An antibody Fv against a bacterial DUF5615 domain-containing protein

A leucine on a short helix stands out at the centre of the site considered here, on a bacterial DUF5615 domain-containing protein. Valines flank it to form a hydrophobic patch, with a tyrosine and several polar and charged residues nearby. The binder is an antibody Fv made of a heavy chain (HC) and a light chain (LC) variable domain. All structures and outcomes described are computed predictions, untested by experiment.

The target sequence is: MLLDEDSQAKYLVNLLQAAGHDVVTVNLVGLMNRPDSVVLDYARQDQRVLLTRNCDDFHELHQTNPIHSGILAVYQNSDVAKNMSYQLIVKAIANLEAAEYKLNNQFVILNQWNY

The starting design is: VH: EVQLQQSGPELVQPGASVKISCKTSGYDFDKDAIHWVKQSHGKSLEWIGGIDNSSELISYKQSFKDKATLTVDKSSSTAYMELNSLTSEDSAVYYCATDAFHYWGQGTLVTVSA VL: DILLTQSPAILSVSPGERVSFSCRASQSISSFLHWFQQRINGSPRLLIEYASTLQSGIPSRFSGSGSGTDFTLTINSVESEDIADYYCQQFQNFPFTFGSGTKLEIK

Co-folded model of the target and the binder:
Amino acid sequence: MLLDEDSQAKYLVNLLQAAGHDVVTVNLVGLMNRPDSVVLDYARQDQRVLLTRNCDDFHELHQTNPIHSGILAVYQNSDVAKNMSYQLIVKAIANLEAAEYKLNNQFVILNQWNY
Amino acid sequence: EVQLQQSGPELVQPGASVKISCKTSGYDFDKDAIHWVKQSHGKSLEWIGGIDNSSELISYKQSFKDKATLTVDKSSSTAYMELNSLTSEDSAVYYCATDAFHYWGQGTLVTVSA
Amino acid sequence: DILLTQSPAILSVSPGERVSFSCRASQSISSFLHWFQQRINGSPRLLIEYASTLQSGIPSRFSGSGSGTDFTLTINSVESEDIADYYCQQFQNFPFTFGSGTKLEIK
């Protein structure tokens, strides 16, 4: 799983690793200042699901070329109290896995899987 | 000005440990990662591992997983690499570098005496 | 691990000549490759990021090209200060790996 610059908080990384995910951050691979197209291409080449909060940009990239290992988009609310917690992000991913949802070539709104 | 200043040369005996520091300045340490690279005399560069300074996510080359320990101290903007159970094969120059490898430390010579 | 094969091991050229350094990856790395210069007793210095992006402060005589498995560093007109070892490095997959290097000598 590749986490973009808006999704690489220490606590979230720890929770994802504890849930058994192989996590990589854009900091660690030196992509912090690169365009979102480069970040998605990196995820494509490494066959990683991309977790992002930059939803509109990655949605446009998905519509231009939908071939990838999956994009998990976390939409933000103007009221910070209504945002998904890190635990809810991990739970939503677990719900996708329990449903056996195939992430290949999909742009998934992770907020819809918070149940 | 971005600078990475490494600790000085080390002369150590086999079986000892050494901890190399990499003090950074001139940029936002928390938005960076520090990579460590080994260069044995007259040989190519070998990536040891890297640490994301914000999340502390670490990746090691498998051959260094039990040899090296990477840590960071955010309050001093300093990264550390500890090498344990040293042998003569660990004698090398060790570099630290920033995330896309834009800036490098001056290197730290480690010599393991026979 | 992704093997980077650099050729030749030594390039010996005259000042003002155009020189090219080859780096081949054992599998596709897209454009996730860096080029470094290392002068004697110096630290590595990033020349080219992401296969073709020239770093700030690097002379415009340096350029990089290629994608996938075949990459080239070019010095358009070699100067005496370019005497160094040159390395490619991939960052597509962990572990990151370096090529064995090409030594540039000036006649």

Numbering runs sequentially along each chain and follows no antibody scheme. Binder residues carry the prefix HC or LC, and unprefixed residues belong to the target.

In the starting design, the first baseline, the central leucine L28 is surrounded by HC A33, HC H35, HC L57 and LC F94. HC D52 hydrogen bonds to T25 and N27, and HC E56 forms a salt bridge with K10. The light chain also covers the helix bearing V38, D41, Y42, Q45 and D46.

The first variant combines HC G50D with LC F91L, and in the prediction it looks like a large step backward. In the baseline, HC G50 grazes L28, while LC F91 rests against Y42 and hydrogen bonds to it through the backbone. The variant cannot be placed reliably on the target, so its contacts are unknown. A carboxylate beside a leucine and the loss of an aromatic ring are both plausible costs.

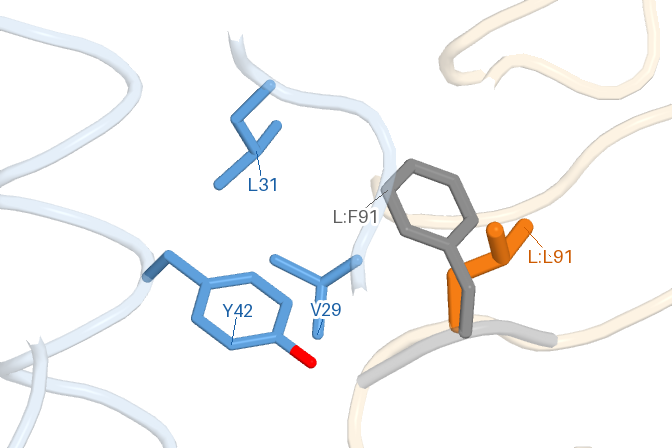
LC F91L is laid onto the earlier design's pose near V29, L31 and Y42, with the old side chain gray, the new one orange and target residues blue. Only one of the repeated predictions is pictured each time, with dashes for its possible hydrogen bonds; some don't hold up in repeat predictions, and the text doesn't count them.

For HC L57Y, in CDR-H2, the predicted effect on binding is strongly unfavorable. The leucine lies across V13, V23, V24, T25 and L28. Tyrosine keeps V13 and L28, reaches Q17 and hydrogen bonds to the V23 backbone, but gives up the packing along the strand from V23 to T25. The new polar contact seems a poor exchange for that close aliphatic fit.

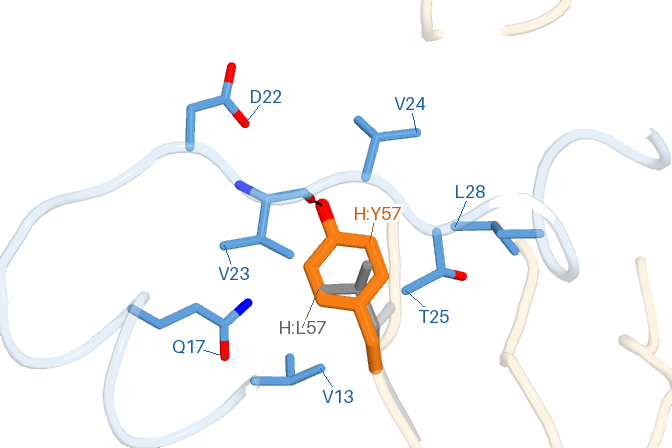
HC L57Y is shown with V13, Q17, L28 and the target stretch from D22 to T25.

All told, the LC T53S variant is expected to bind about as well as the baseline. This CDR-L2 threonine has no persistent target contact, and serine only brushes R34. A methyl group at the periphery appears to matter little, and the threonine stays.

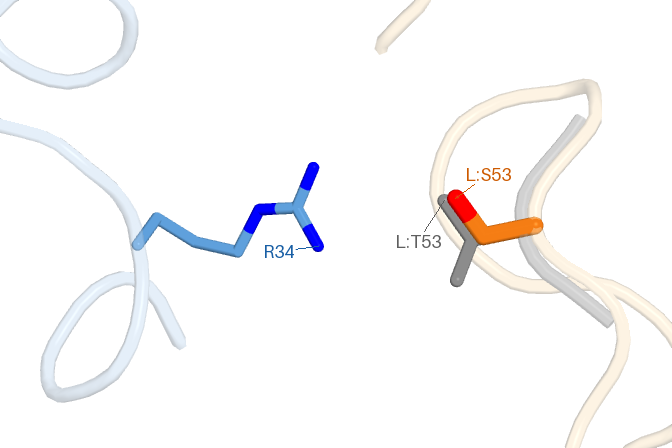
LC T53S is shown beside target R34.

The pairing of HC D32N with LC N93S looks like an improvement in the model. HC position 32, in CDR-H1, skims N27 as either residue. In CDR-L3, the hydrogen bond from LC N93 to D46 gives way to light contact between serine and both Y42 and D46, while elsewhere HC K74 comes near the like-charged K10. These contacts do not explain the gain, and neither mutation can be credited alone. Both enter the baseline.

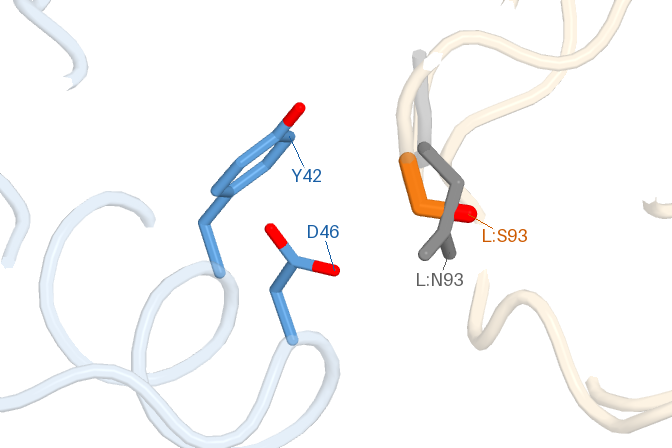
LC N93S is shown with target Y42 and D46.

The computed effect of HC A33G on binding is unfavorable. The alanine methyl in CDR-H1 sits against L28, whereas glycine makes no lasting contact. LC F91 also loses its packing against Y42, although HC K31 gains a backbone hydrogen bond to N27 and LC E49 a salt bridge to R34. Lost packing or a more flexible loop may be responsible, and alanine is retained.

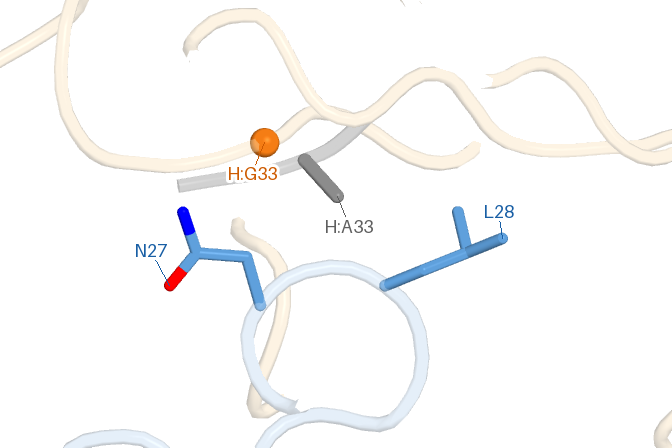
HC A33G is shown with target N27 and L28.

The HC E56Y variant is predicted to bind much as the baseline does. The salt bridge to K10 is replaced by a ring lying against that lysine, and HC S55 loses its own packing there. Lysine offers a hydrocarbon stem as well as a charge, which may be why either partner serves. The glutamate stays.

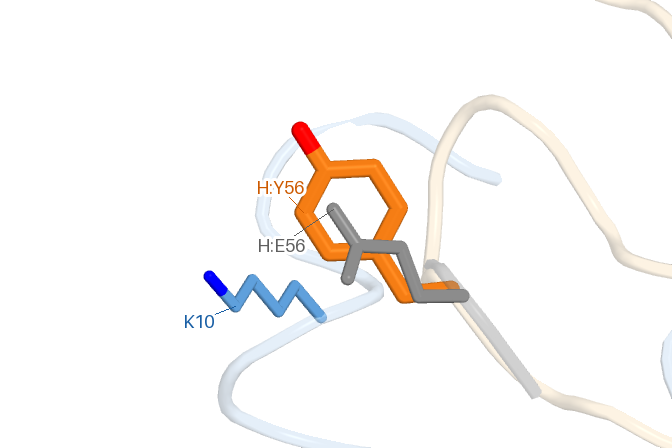
HC E56Y is shown beside target K10.

Taken together, LC F94Q and LC F96N look like a wash in the prediction. LC F94 covers V24, L28 and V29, which glutamine only grazes, and asparagine loses the contact of LC F96 with V29. LC E49 gains a salt bridge to R34, which might compensate, but the contacts do not readily explain why so much hydrophobic packing is dispensable. The pair is not adopted.

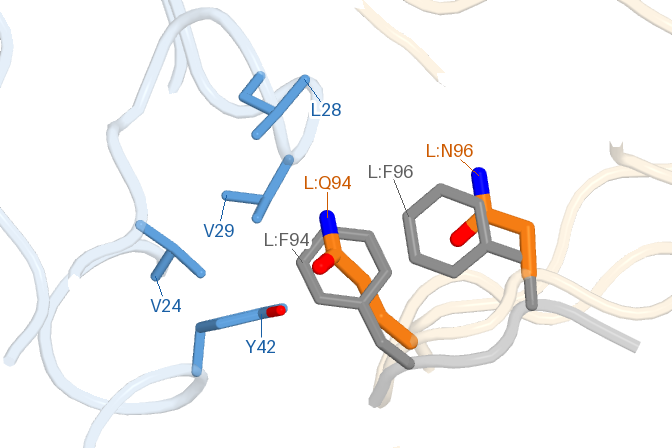
LC F94Q and LC F96N are shown with target V24, L28, V29 and Y42.

For HC D52T, the modelled effect on binding is unfavorable. The CDR-H2 aspartate hydrogen bonds to T25 and N27, while threonine leans on N27 and L28 and makes neither bond. A new backbone hydrogen bond from HC K31 to N27 apparently falls short of replacing them. This polar spot seems to suit the acceptor oxygens of a carboxylate, and the aspartate remains.

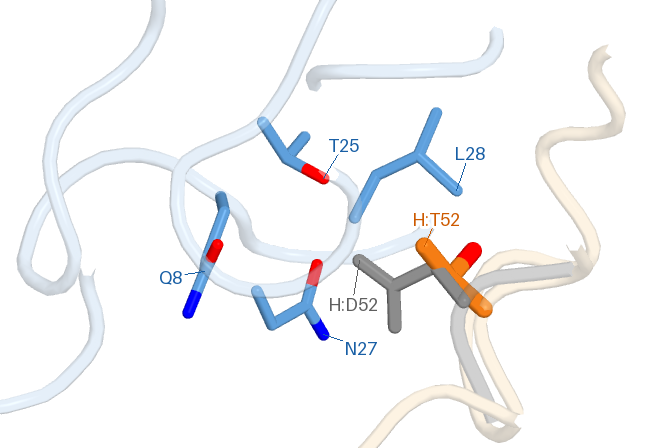
HC D52T is shown with target Q8, T25, N27 and L28.

The variant carrying LC S93D and LC F96L is expected to bind more weakly. Where serine lightly met Y42 and D46, aspartate puts a negative charge close to D46. Leucine loses the phenylalanine's contact with V29, and the backbone hydrogen bond from LC F91 to Y42 also disappears. Charge repulsion is a reasonable suspect, although the mutations are not separated, and neither is kept.

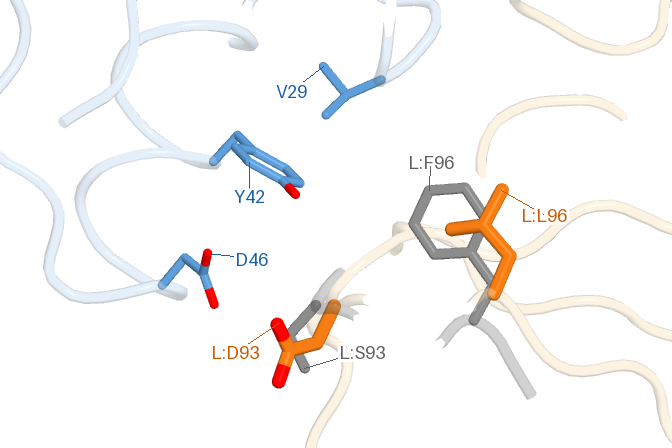
LC S93D and LC F96L are shown with target V29, Y42 and D46.

HC H35K with HC S54R looks neutral in the model. Lysine preserves the histidine's hydrogen bond to the L28 backbone, though not its packing on that residue. Arginine reaches Q8, where serine only brushed K10 and N27. Some neighbouring packing is lost, and HC D99 gains a hydrogen bond to N33. Keeping a donor for the L28 backbone may be what makes the pair tolerable. The baseline is unchanged.

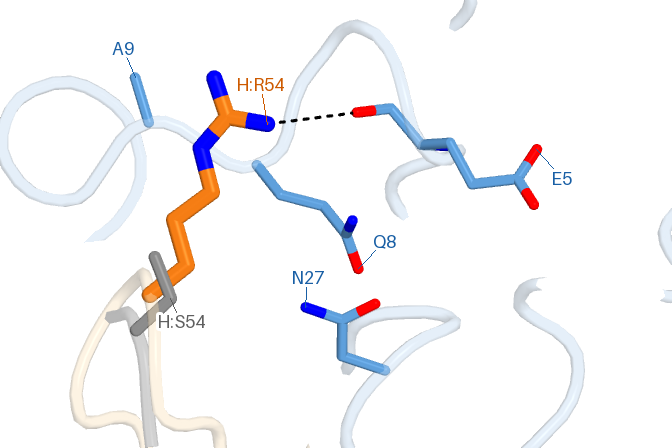
HC S54R is shown with target E5, Q8, A9 and N27.

The predicted effect of HC I51L is essentially nil. Both isomers make only glancing contact with L28, so moving the branch point of this CDR-H2 side chain probably changes little that the target meets. Isoleucine stays.

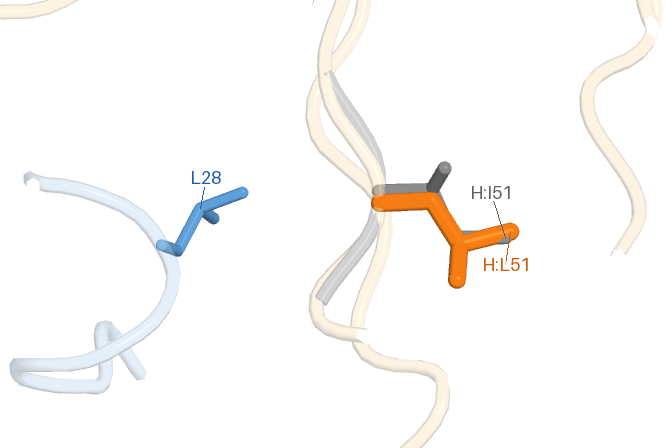
HC I51L is shown beside target L28.

On balance, the variant joining HC S54R to LC S28G is computed to bind no differently. The arginine here only skims E5, Q8, K10 and N27. In CDR-L1, glycine maintains the serine's hydrogen bonding to Q45 by way of its backbone, which suggests that the link needs no side chain. Neither mutation is carried forward.

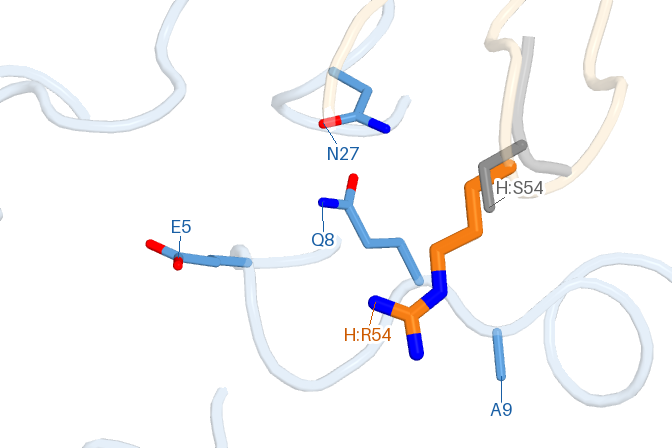
HC S54R is drawn among target E5, Q8, A9 and N27.

Combining HC S54R with HC S55V looks like an even trade in the prediction. Valine keeps the serine's contacts with K10 and V13 and adds A9, while arginine stays loosely associated with Q8, K10 and N27. Nearby, HC L57 loses its packing against T25, perhaps offsetting the added hydrophobic surface. Both serines remain in the baseline.

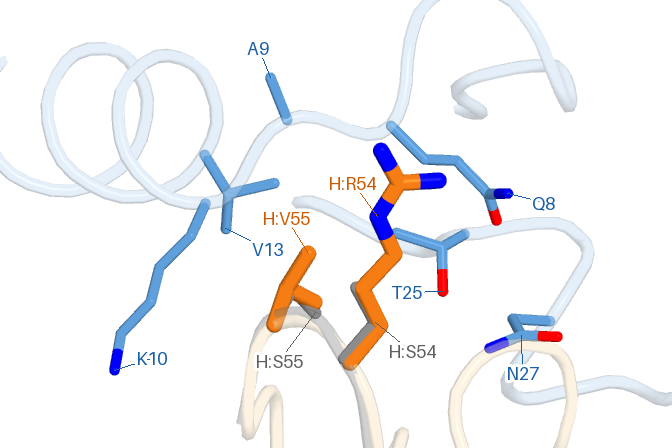
HC S55V and HC S54R are shown with target Q8, A9, K10, V13, T25 and N27.

For HC D99G, in CDR-H3, the computed effect on binding is favorable. Aspartate presses against G30, whereas glycine lies lightly along N27, L28, V29, G30 and M32. HC N32 now packs against M32, and HC A33 eases away from L28. Removing a charged side chain that has no salt-bridge partner on the target may reduce the cost of shedding water and make room for the target loop. The mutation joins the baseline.

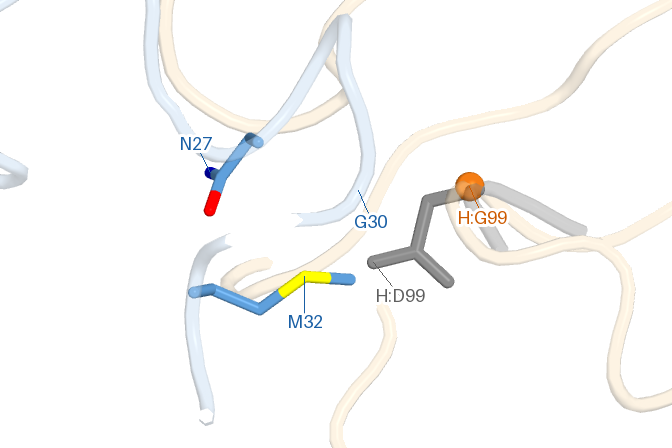
HC D99G is shown with target N27, G30 and M32.

The HC A33Q variant is predicted to bind more weakly. In this baseline alanine only grazes N27 and L28; glutamine hydrogen bonds to the N27 backbone and packs against L28. Other contacts form too, but HC H35 loses its packing on L28 and HC N32 its packing on M32. The longer side chain may displace its neighbours. As glycine also fares worse, alanine appears to be a suitable size, and it stays.

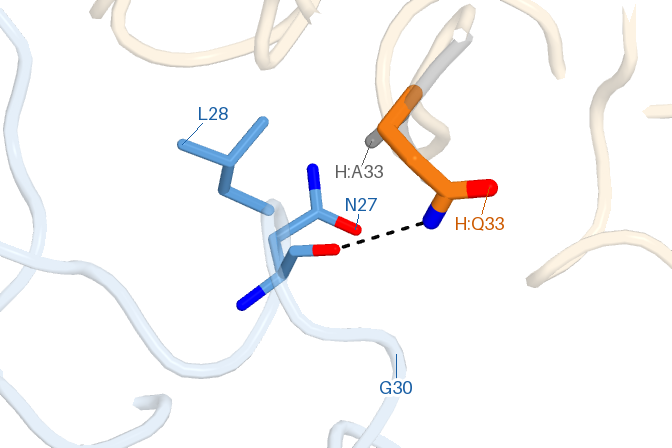
HC A33Q is shown with target N27, L28 and G30.

LC Y50E together with LC Q92I looks like a step forward in the model. The CDR-L2 tyrosine lay against R34 and V38; glutamate gives up V38 but keeps the R34 contact and adds a salt bridge to it. In CDR-L3, isoleucine retains the backbone hydrogen bond to Y42 and extends the packing from Q45 alone to Y42, Q45 and D46. Charge pairing, fuller coverage of the helix or both could account for the gain. Both mutations are carried forward.

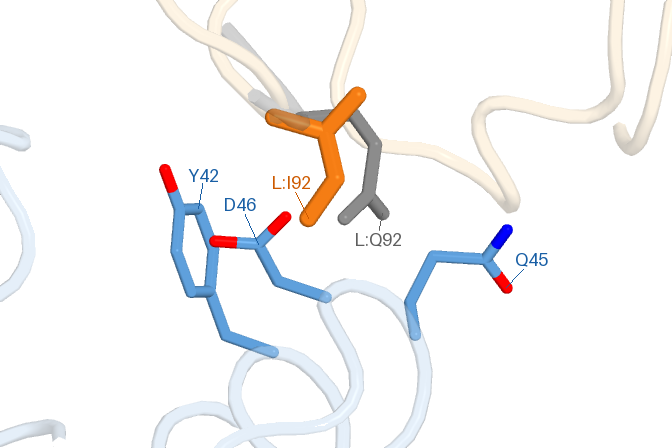
LC Q92I is shown with target Y42, Q45 and D46.

The joint effect of HC L57I and HC G99V is predicted to be strongly unfavorable. Isoleucine holds V13 and V23 but loses V24, T25 and L28. Valine puts a side chain back against G30, and the contacts of HC A100 with G30 and HC N32 with M32 are lost. Branching close to the backbone may fit poorly at either position, though the cost cannot be apportioned. The baseline stands.

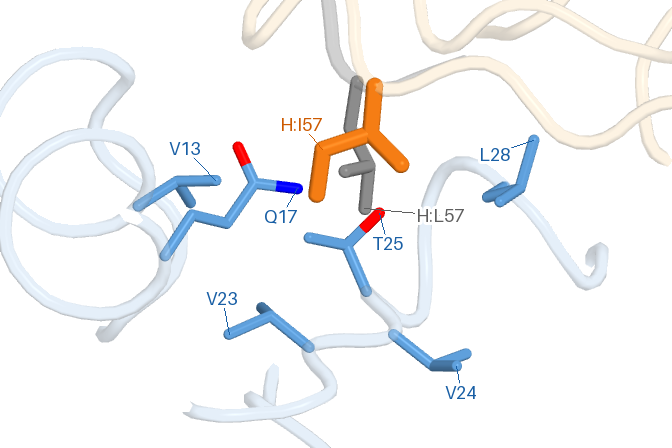
HC L57I is shown with target V13, Q17, V23, V24, T25 and L28.

All told, the variant with HC D30E and LC F96A is expected to bind more weakly. Either acid at HC position 30 scarcely meets N27. Alanine loses the contact of LC F96 with V29, and LC F91 now packs against V29 instead of Y42, as if moving into the vacated space. That rearrangement is a possible cause, but the pairing leaves it unproven, and neither mutation is kept.

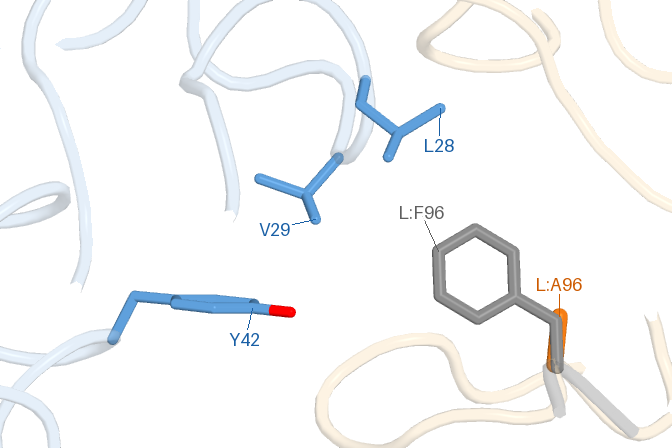
LC F96A is shown with target L28, V29 and Y42.

The best design overall carries HC D32N, HC D99G, LC Y50E, LC Q92I and LC N93S. It is predicted to be far better than the start, and its interface is modelled with confidence.

Its sequence is: VH: EVQLQQSGPELVQPGASVKISCKTSGYDFDKNAIHWVKQSHGKSLEWIGGIDNSSELISYKQSFKDKATLTVDKSSSTAYMELNSLTSEDSAVYYCATGAFHYWGQGTLVTVSA VL: DILLTQSPAILSVSPGERVSFSCRASQSISSFLHWFQQRINGSPRLLIEEASTLQSGIPSRFSGSGSGTDFTLTINSVESEDIADYYCQQFISFPFTFGSGTKLEIK

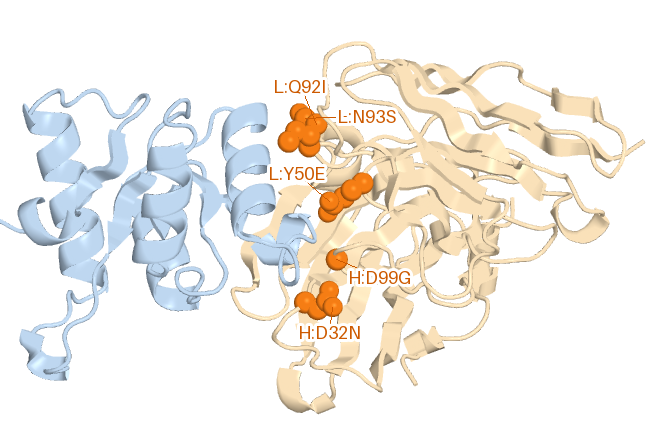
The whole final complex is shown with the target pale blue, the binder pale orange and the side chains that differ from the start as orange spheres.

The predictions favor a binder that fits closely around L28 and satisfies the polar groups beside it. On the heavy chain, this means leucine at HC 57 to span the hydrophobic patch, aspartate at HC 52 to bond with T25 and N27, alanine at HC 33, glycine at HC 99 opposite G30, and probably a hydrogen-bond donor at HC 35 for the L28 backbone. On the light chain, where the evidence comes from paired mutations, they favor glutamate at LC 50 facing R34, phenylalanine at LC 91 and isoleucine at LC 92 against Y42 with their backbone hydrogen bonds intact, and a small neutral residue at LC 93.

HC positions 54 to 56, near K10, tolerate the substitutions tried without predicted benefit. The phenylalanines at LC 94 and LC 96 can be exchanged together for amides, although both variants with a smaller aliphatic residue at LC 96 fare worse. The predictions weigh against tyrosine at HC 57, threonine at HC 52, and glycine or glutamine at HC 33. With less certainty about the individual mutation, they also disfavor isoleucine at HC 57, valine at HC 99, leucine at LC 91, and an acid at HC 50 beside L28 or at LC 93 beside D46.